# Mutations in a minibinder against the toxin CcdB

The target is the toxin CcdB from Reyranella, or possibly one domain of it. Its binding site combines helices, strands and loops, including target residues L10 to F17, S43 to V48, P68 to P74 and W98 to I103. A 63-residue minibinder meets this surface mainly through its second and third helices. All structures and outcomes described here are computed, not measured.

Target sequence: MQLEVFANPLPRARRAFPYVVVLQSDISVQGSERIITFLAARSQVASVVGRLTPIVEFAGKEFVVLMPWMTSVPVSELRTPVADLRGFRDRIVDAIDWLFLDI

Starting binder: MKKEEIEKLVEEIKKIIKENDLSPLAAAFAESLERMKHMSDKIKIKILKKRLESVKKIAKEKQ

Structure prediction before any mutation:
Amino acid sequence: MQLEVFANPLPRARRAFPYVVVLQSDISVQGSERIITFLAARSQVASVVGRLTPIVEFAGKEFVVLMPWMTSVPVSELRTPVADLRGFRDRIVDAIDWLFLDI
Amino acid sequence: MKKEEIEKLVEEIKKIIKENDLSPLAAAFAESLERMKHMSDKIKIKILKKRLESVKKIAKEKQ
């Protein structure tokens, strides 16, 4: 499940952000929750691309990982994955580290 | 107080969304914020500060 893409399970948020990516599973608080963040089409948010908001690609299209929009969802709301972003692991993990670097 | 800082960050993000007519983000913000209730205040503040920066950039791009 980690670094897999799903349809956004938040029914109103998916109007703006149709997909989410599941982040590192070791951050699960309850075991039944998964930490996720939103994916936005690159054309929609071109000015927000950076180290904290890296570009990924699936299905022939570029998306921005909106790491600042990190939140959680029940695992039961995550059904069939639509893509696998393990090829972008290094840049996704780097963005997570930047989000929490100032401990 | 951390709860007061969280409230100020939330209010500022909502204001930018409203003033820039970013209505789809209003729903996304409200839903994602409700899901953050399980996170510590320290973690919420870190995320919300970065989210504020993100919303400002999105708003600027529409101009």

Each step mutates the current lead, initially the starting binder, and is compared with it.

## Step 1: E31L

Binder E31, in helix 2, lies against target L10, P11 and R12 and hydrogen-bonds to the backbone of R12 and A13. With leucine here, the design is far less likely to bind, by the model. No reliable pose emerges, probably because a hydrocarbon side chain cannot accept those hydrogen bonds.

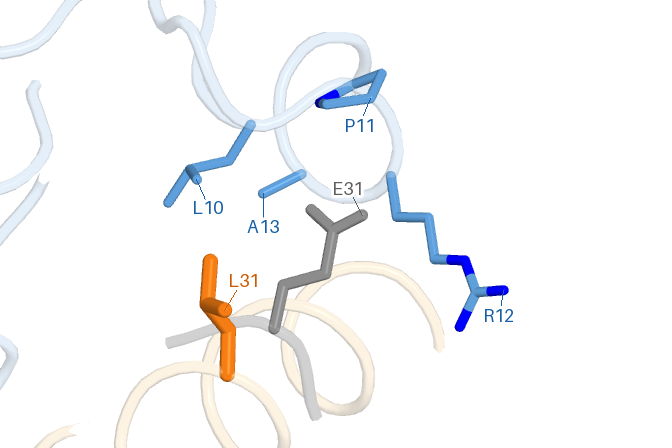
Binder mutation E31L beside target L10 to A13, with the old side chain gray, the new one orange and target residues blue. Only one of the repeated predictions is pictured each time, with dashes for its possible hydrogen bonds; only those that persist from model to model count as bonds in the text.

## Step 2: M36L/R51H

Binder M36 touches target T71, while R51, in helix 3, rests on target P68 and W69 and hydrogen-bonds to the backbone of P68 and M70. The pair ranks far lower and cannot be placed with confidence. Histidine may be too short to reach that backbone, although M36L could also contribute.

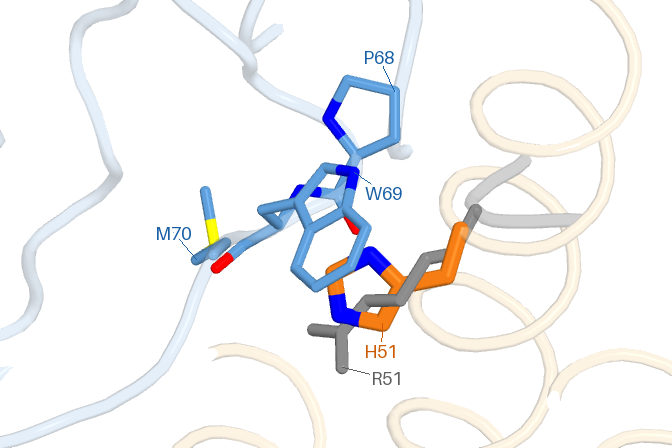
R51H, overlaid on the lead's pose, near target P68, W69 and M70.

## Step 3: A28I

The small binder residue A28, in helix 2, sits against target A13 and F17. Isoleucine is predicted to be very damaging. It additionally reaches target F38 and W69, but binder E31 loses its hydrogen bonds to the target backbone. A rigid branch so close to the helix backbone may disturb how the helix seats.

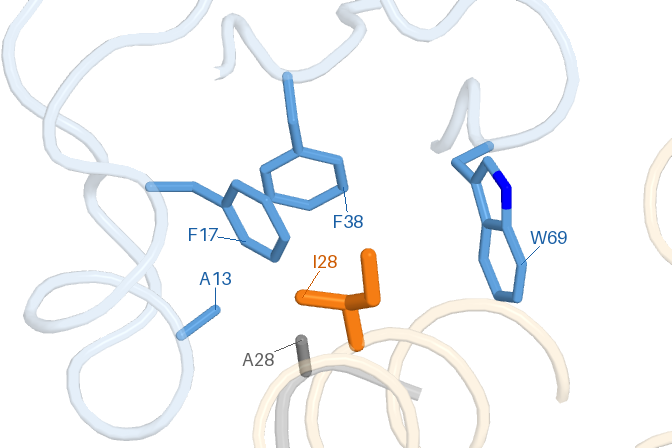
A28I among target A13, F17, F38 and W69.

## Step 4: P24D

Binder P24, early in helix 2, only grazes target A16. Aspartate ranks far higher, and this variant becomes the current lead. D24 lightly brushes target R15 and A16, and binder R51 gains a hydrogen bond to the backbone of target W69. These modest changes hardly explain the gain, though a negative charge may suit both the start of a helix and the nearby arginine.

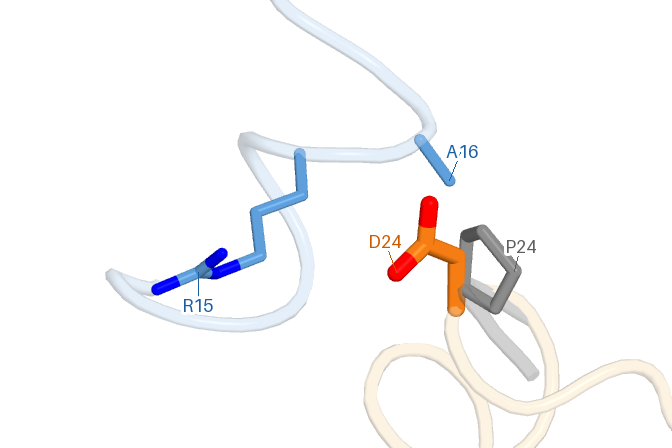
P24D next to target R15 and A16.

## Step 5: E31R

Arginine replaces binder E31, which hydrogen-bonds to the backbone of target R12 and A13. The mutation is predicted to impair binding severely, and the pose becomes uncertain. Arginine donates hydrogen bonds where glutamate accepts them, and it would bring positive charge close to target R12.

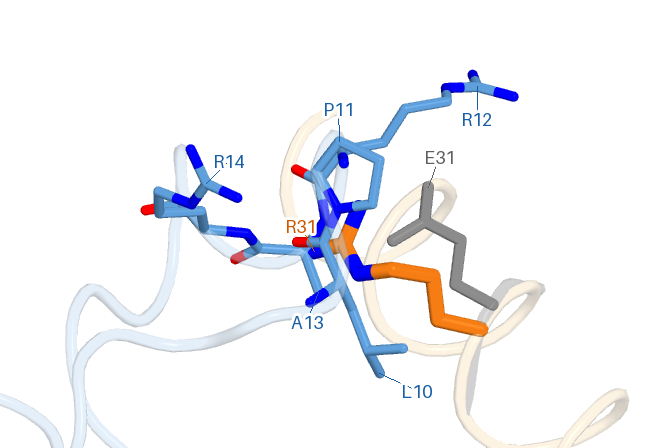
E31R, overlaid on the lead's pose, with target L10 to R14.

## Step 6: L25Y/I43Y

Binder L25 contacts target F17 and W69, and I43, in helix 3, contacts target F100. The double tyrosine variant ranks much worse. Both rings keep these partners and Y25 adds target A16, but binder R35 leaves target L10 and binder V55 leaves target W69. The added bulk may shift the helices, with neither mutation singled out.

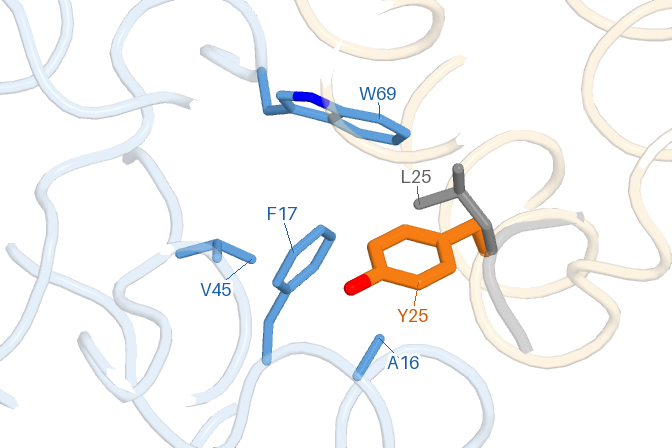
L25Y with target A16, F17, V45 and W69.

## Step 7: D24W/K46R

Binder D24 is in slight contact with target R15 and A16, and K46 lies on target F100. The combination is less likely to bind, by the model. W24 spreads over target A16, F17 and Q44, and R46 adds a hydrogen bond to the backbone of F100. Losing the aspartate may outweigh these contacts, but its effect cannot be separated from K46R.

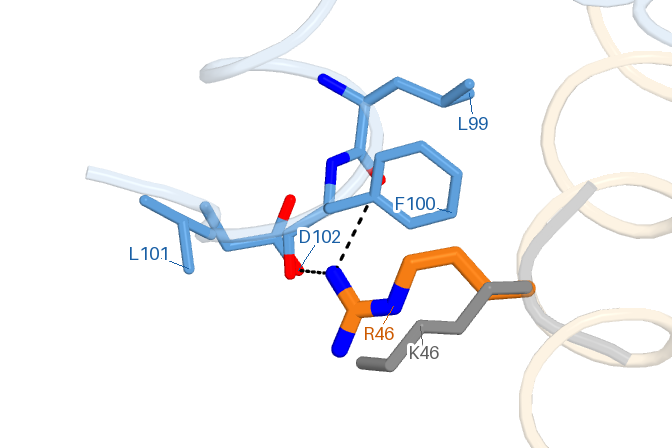
K46R beside target L99 to D102.

## Step 8: E61F

Near the end of helix 3, binder E61 touches target V45 and S47 and hydrogen-bonds to S47 and the backbone of A46. Phenylalanine ranks lower. It keeps only a contact with S47, which suggests that a nonpolar ring is a poor substitute for hydrogen bonding at this loop.

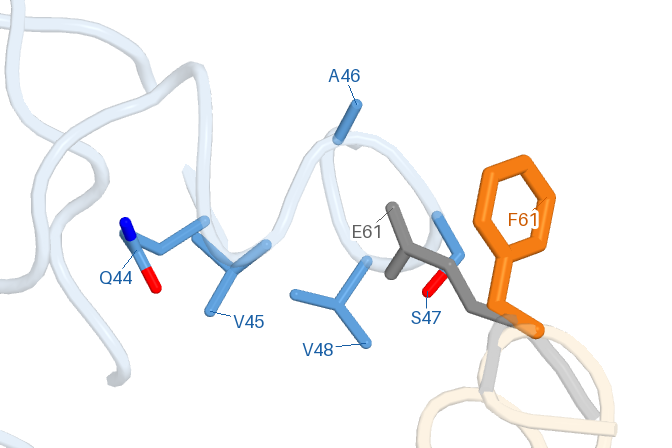
E61F along target Q44 to V48.

## Step 9: R35Y/V55W

Binder R35 touches target L10, forms a salt bridge with target E77 and bonds through its own backbone to target S72. Binder V55 meets target W69. Together the mutations are predicted to be strongly damaging. Y35 reaches target V73 and P74 but gives up the salt bridge. W55 stays on target W69, while binder L25 and S54 lose their hold on it. Crowding around W69, the lost charge, or both may be responsible.

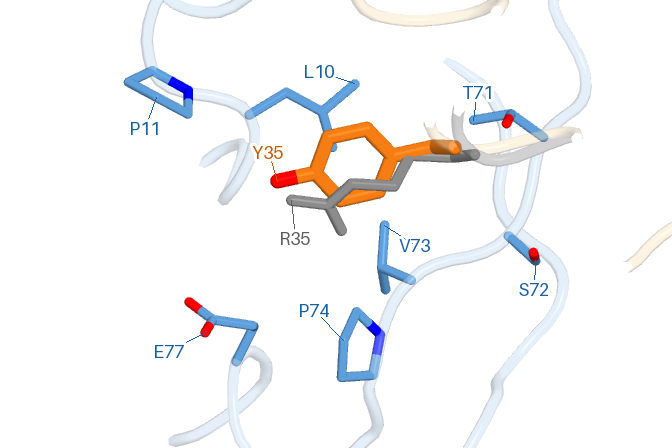
R35Y with target L10, P11, T71 to P74 and E77.

## Step 10: E31S/S54G

Binder E31 bonds to the backbone of target R12 and A13, while S54 touches target P68 and hydrogen-bonds to W69. This variant ranks far below the current lead, with no dependable pose. Serine is probably too short to replace glutamate, and glycine removes a hydroxyl and may loosen helix 3. Either change could account for the result.

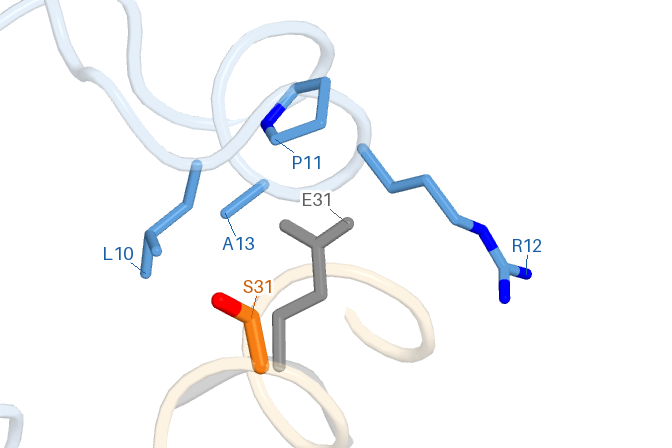
E31S, overlaid on the lead's pose, facing target L10 to A13.

## Step 11: F29M

Binder F29, in helix 2, rests against target W69. Methionine is predicted to impair binding. It scarcely reaches W69, and the binder's contacts with target R12 and A13 thin out, even as D24 gains a hydrogen bond to target Q44. The aromatic ring probably steadies helix 2 better than a flexible chain.

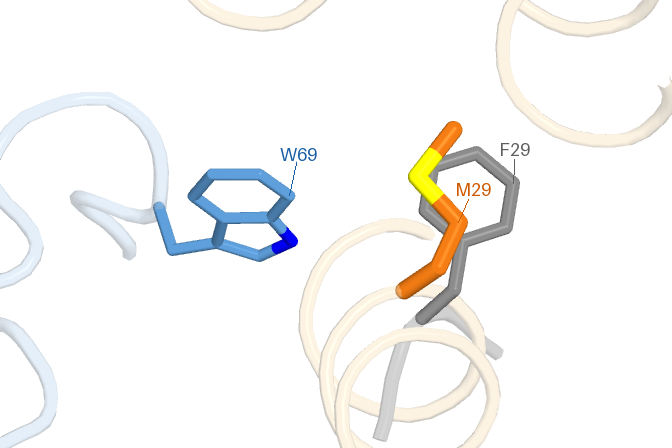
F29M beside target W69.

## Step 12: D24E/E31S

Binder D24 skims target R15 and A16, and E31 bonds to the backbone of target R12 and A13. The resulting design is much less likely to bind, by the model, and its placement is unresolved. Since D24E preserves the charge and E31S also features in step 10, the serine is the likelier cause, though it is not tested alone.

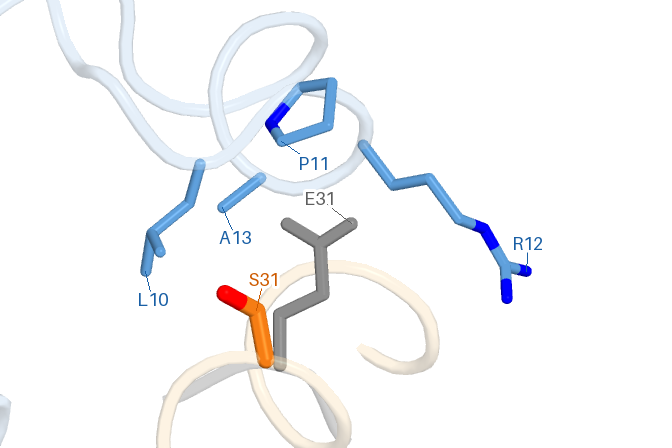
E31S, superimposed on the lead's pose, near target L10, P11, R12 and A13.

## Step 13: A27L/E61Q

Binder A27 touches target R12, and E61 hydrogen-bonds to target A46 and S47. The pair ranks worse. L27 still meets R12, and Q61 keeps the hydrogen bonds and adds another to the backbone of target Q44, while binder K46 leaves target F100. The contacts offer no clear explanation.

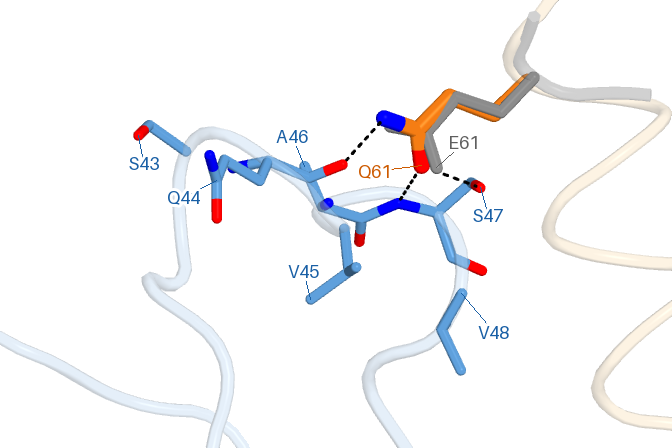
E61Q alongside target S43 to V48.

## Step 14: A27P/E31D

Both binder positions contact target R12, with E31 also touching L10 and P11 and bonding to the backbone of R12 and A13. The mutations are predicted to be damaging, although a pose is retained. D31 preserves the backbone bonds and forms a salt bridge with R12, supporting the value of a carboxylate here. However, it no longer touches P11, and binder S54 loses its bond to target W69. The shorter acid or a proline within helix 2 may be at fault.

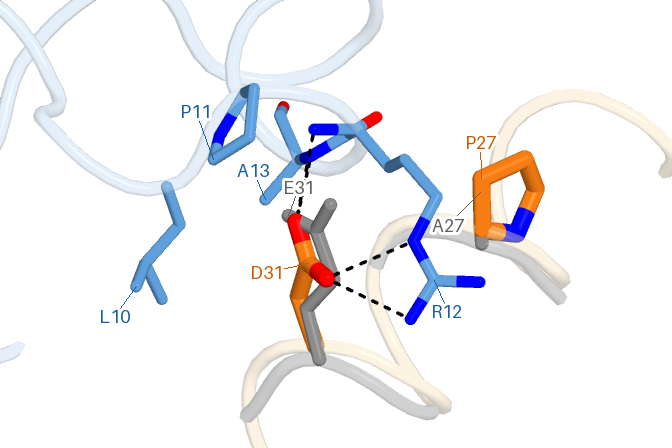
E31D and A27P against target L10 to A13.

## Step 15: M39W/K50R

Binder M39, in the loop between helices 2 and 3, contacts target M70 and T71, and K50 lies on target L52, P68 and L99. The change is predicted to be advantageous, and both mutations pass into the current lead. Each residue keeps its partners. W39 extends to target I35 and S72, and R50 adds a hydrogen bond to the backbone of target W98. Binder R35 also switches its salt bridge from target E77 to E33. Broader ring packing and the new hydrogen bond are both plausible contributors.

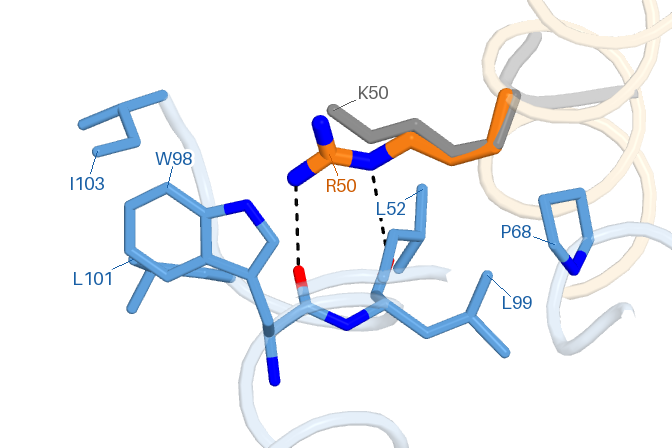
K50R with target L52, P68, W98, L99, L101 and I103.

## Step 16: A28L

Leucine replaces binder A28, which contacts target A13 and F17. It is predicted to be tolerated, ranking about level with the current lead, and is not carried forward. Like isoleucine, it also reaches target F38 and W69, but binder E31 keeps its backbone bonds. Leucine branches farther from the backbone, so shape appears to matter more than volume here.

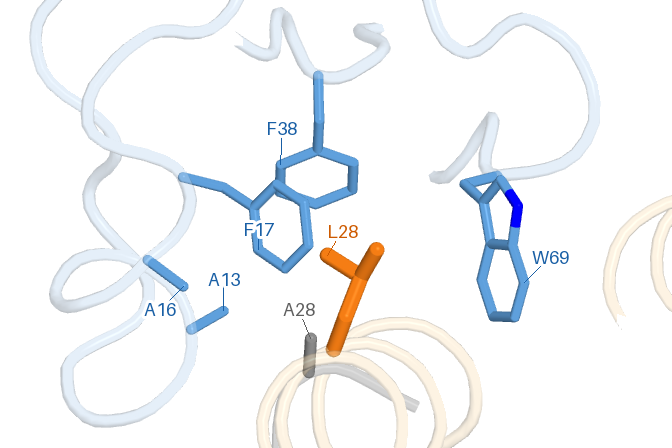
A28L amid target A13, A16, F17, F38 and W69.

## The final design and what CcdB wants from a binder

The best design carries P24D/M39W/K50R. It ranks far higher than the starting binder, and its predicted interface is confident.

Final binder: MKKEEIEKLVEEIKKIIKENDLSDLAAAFAESLERMKHWSDKIKIKILKRRLESVKKIAKEKQ

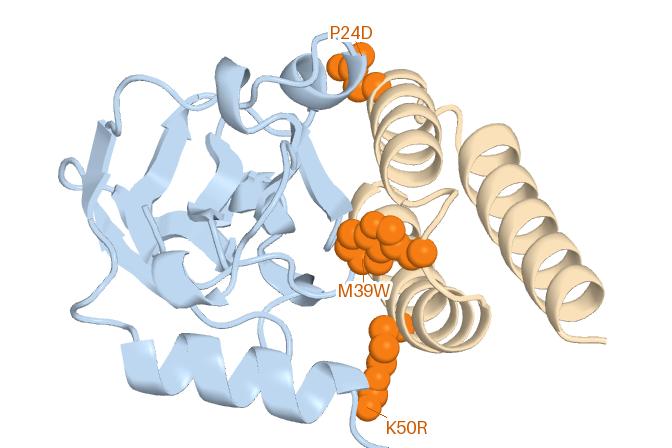
The final complex, with the target pale blue, the binder pale orange and side chains that differ from the start as orange spheres.

The predictions favor a carboxylate at binder position 31, preferably the original glutamate, to hydrogen-bond to the backbone of target R12 and A13. They also favor aspartate at binder position 24, which forms a salt bridge with target R15 in the final model. Around target F17 and W69, the favored binder residues are L25, F29, V55 and A28, where leucine is also tolerated.

Elsewhere, the best-ranked arrangement uses binder R50 and R51 to bond to the target backbone, R35 to pair with a target acid, W39 to cover target M70 and T71, and polar S54 and E61 to engage target W69 and S47. Apart from E61, the support for these comes only from paired mutations.

The predictions argue against removing the acid at binder position 31, or placing isoleucine at 28, methionine at 29 or phenylalanine at 61. The aromatic pairs at 25/43 and 35/55 are also disfavored. Extra contacts bring little predicted benefit when they cost existing hydrogen bonds.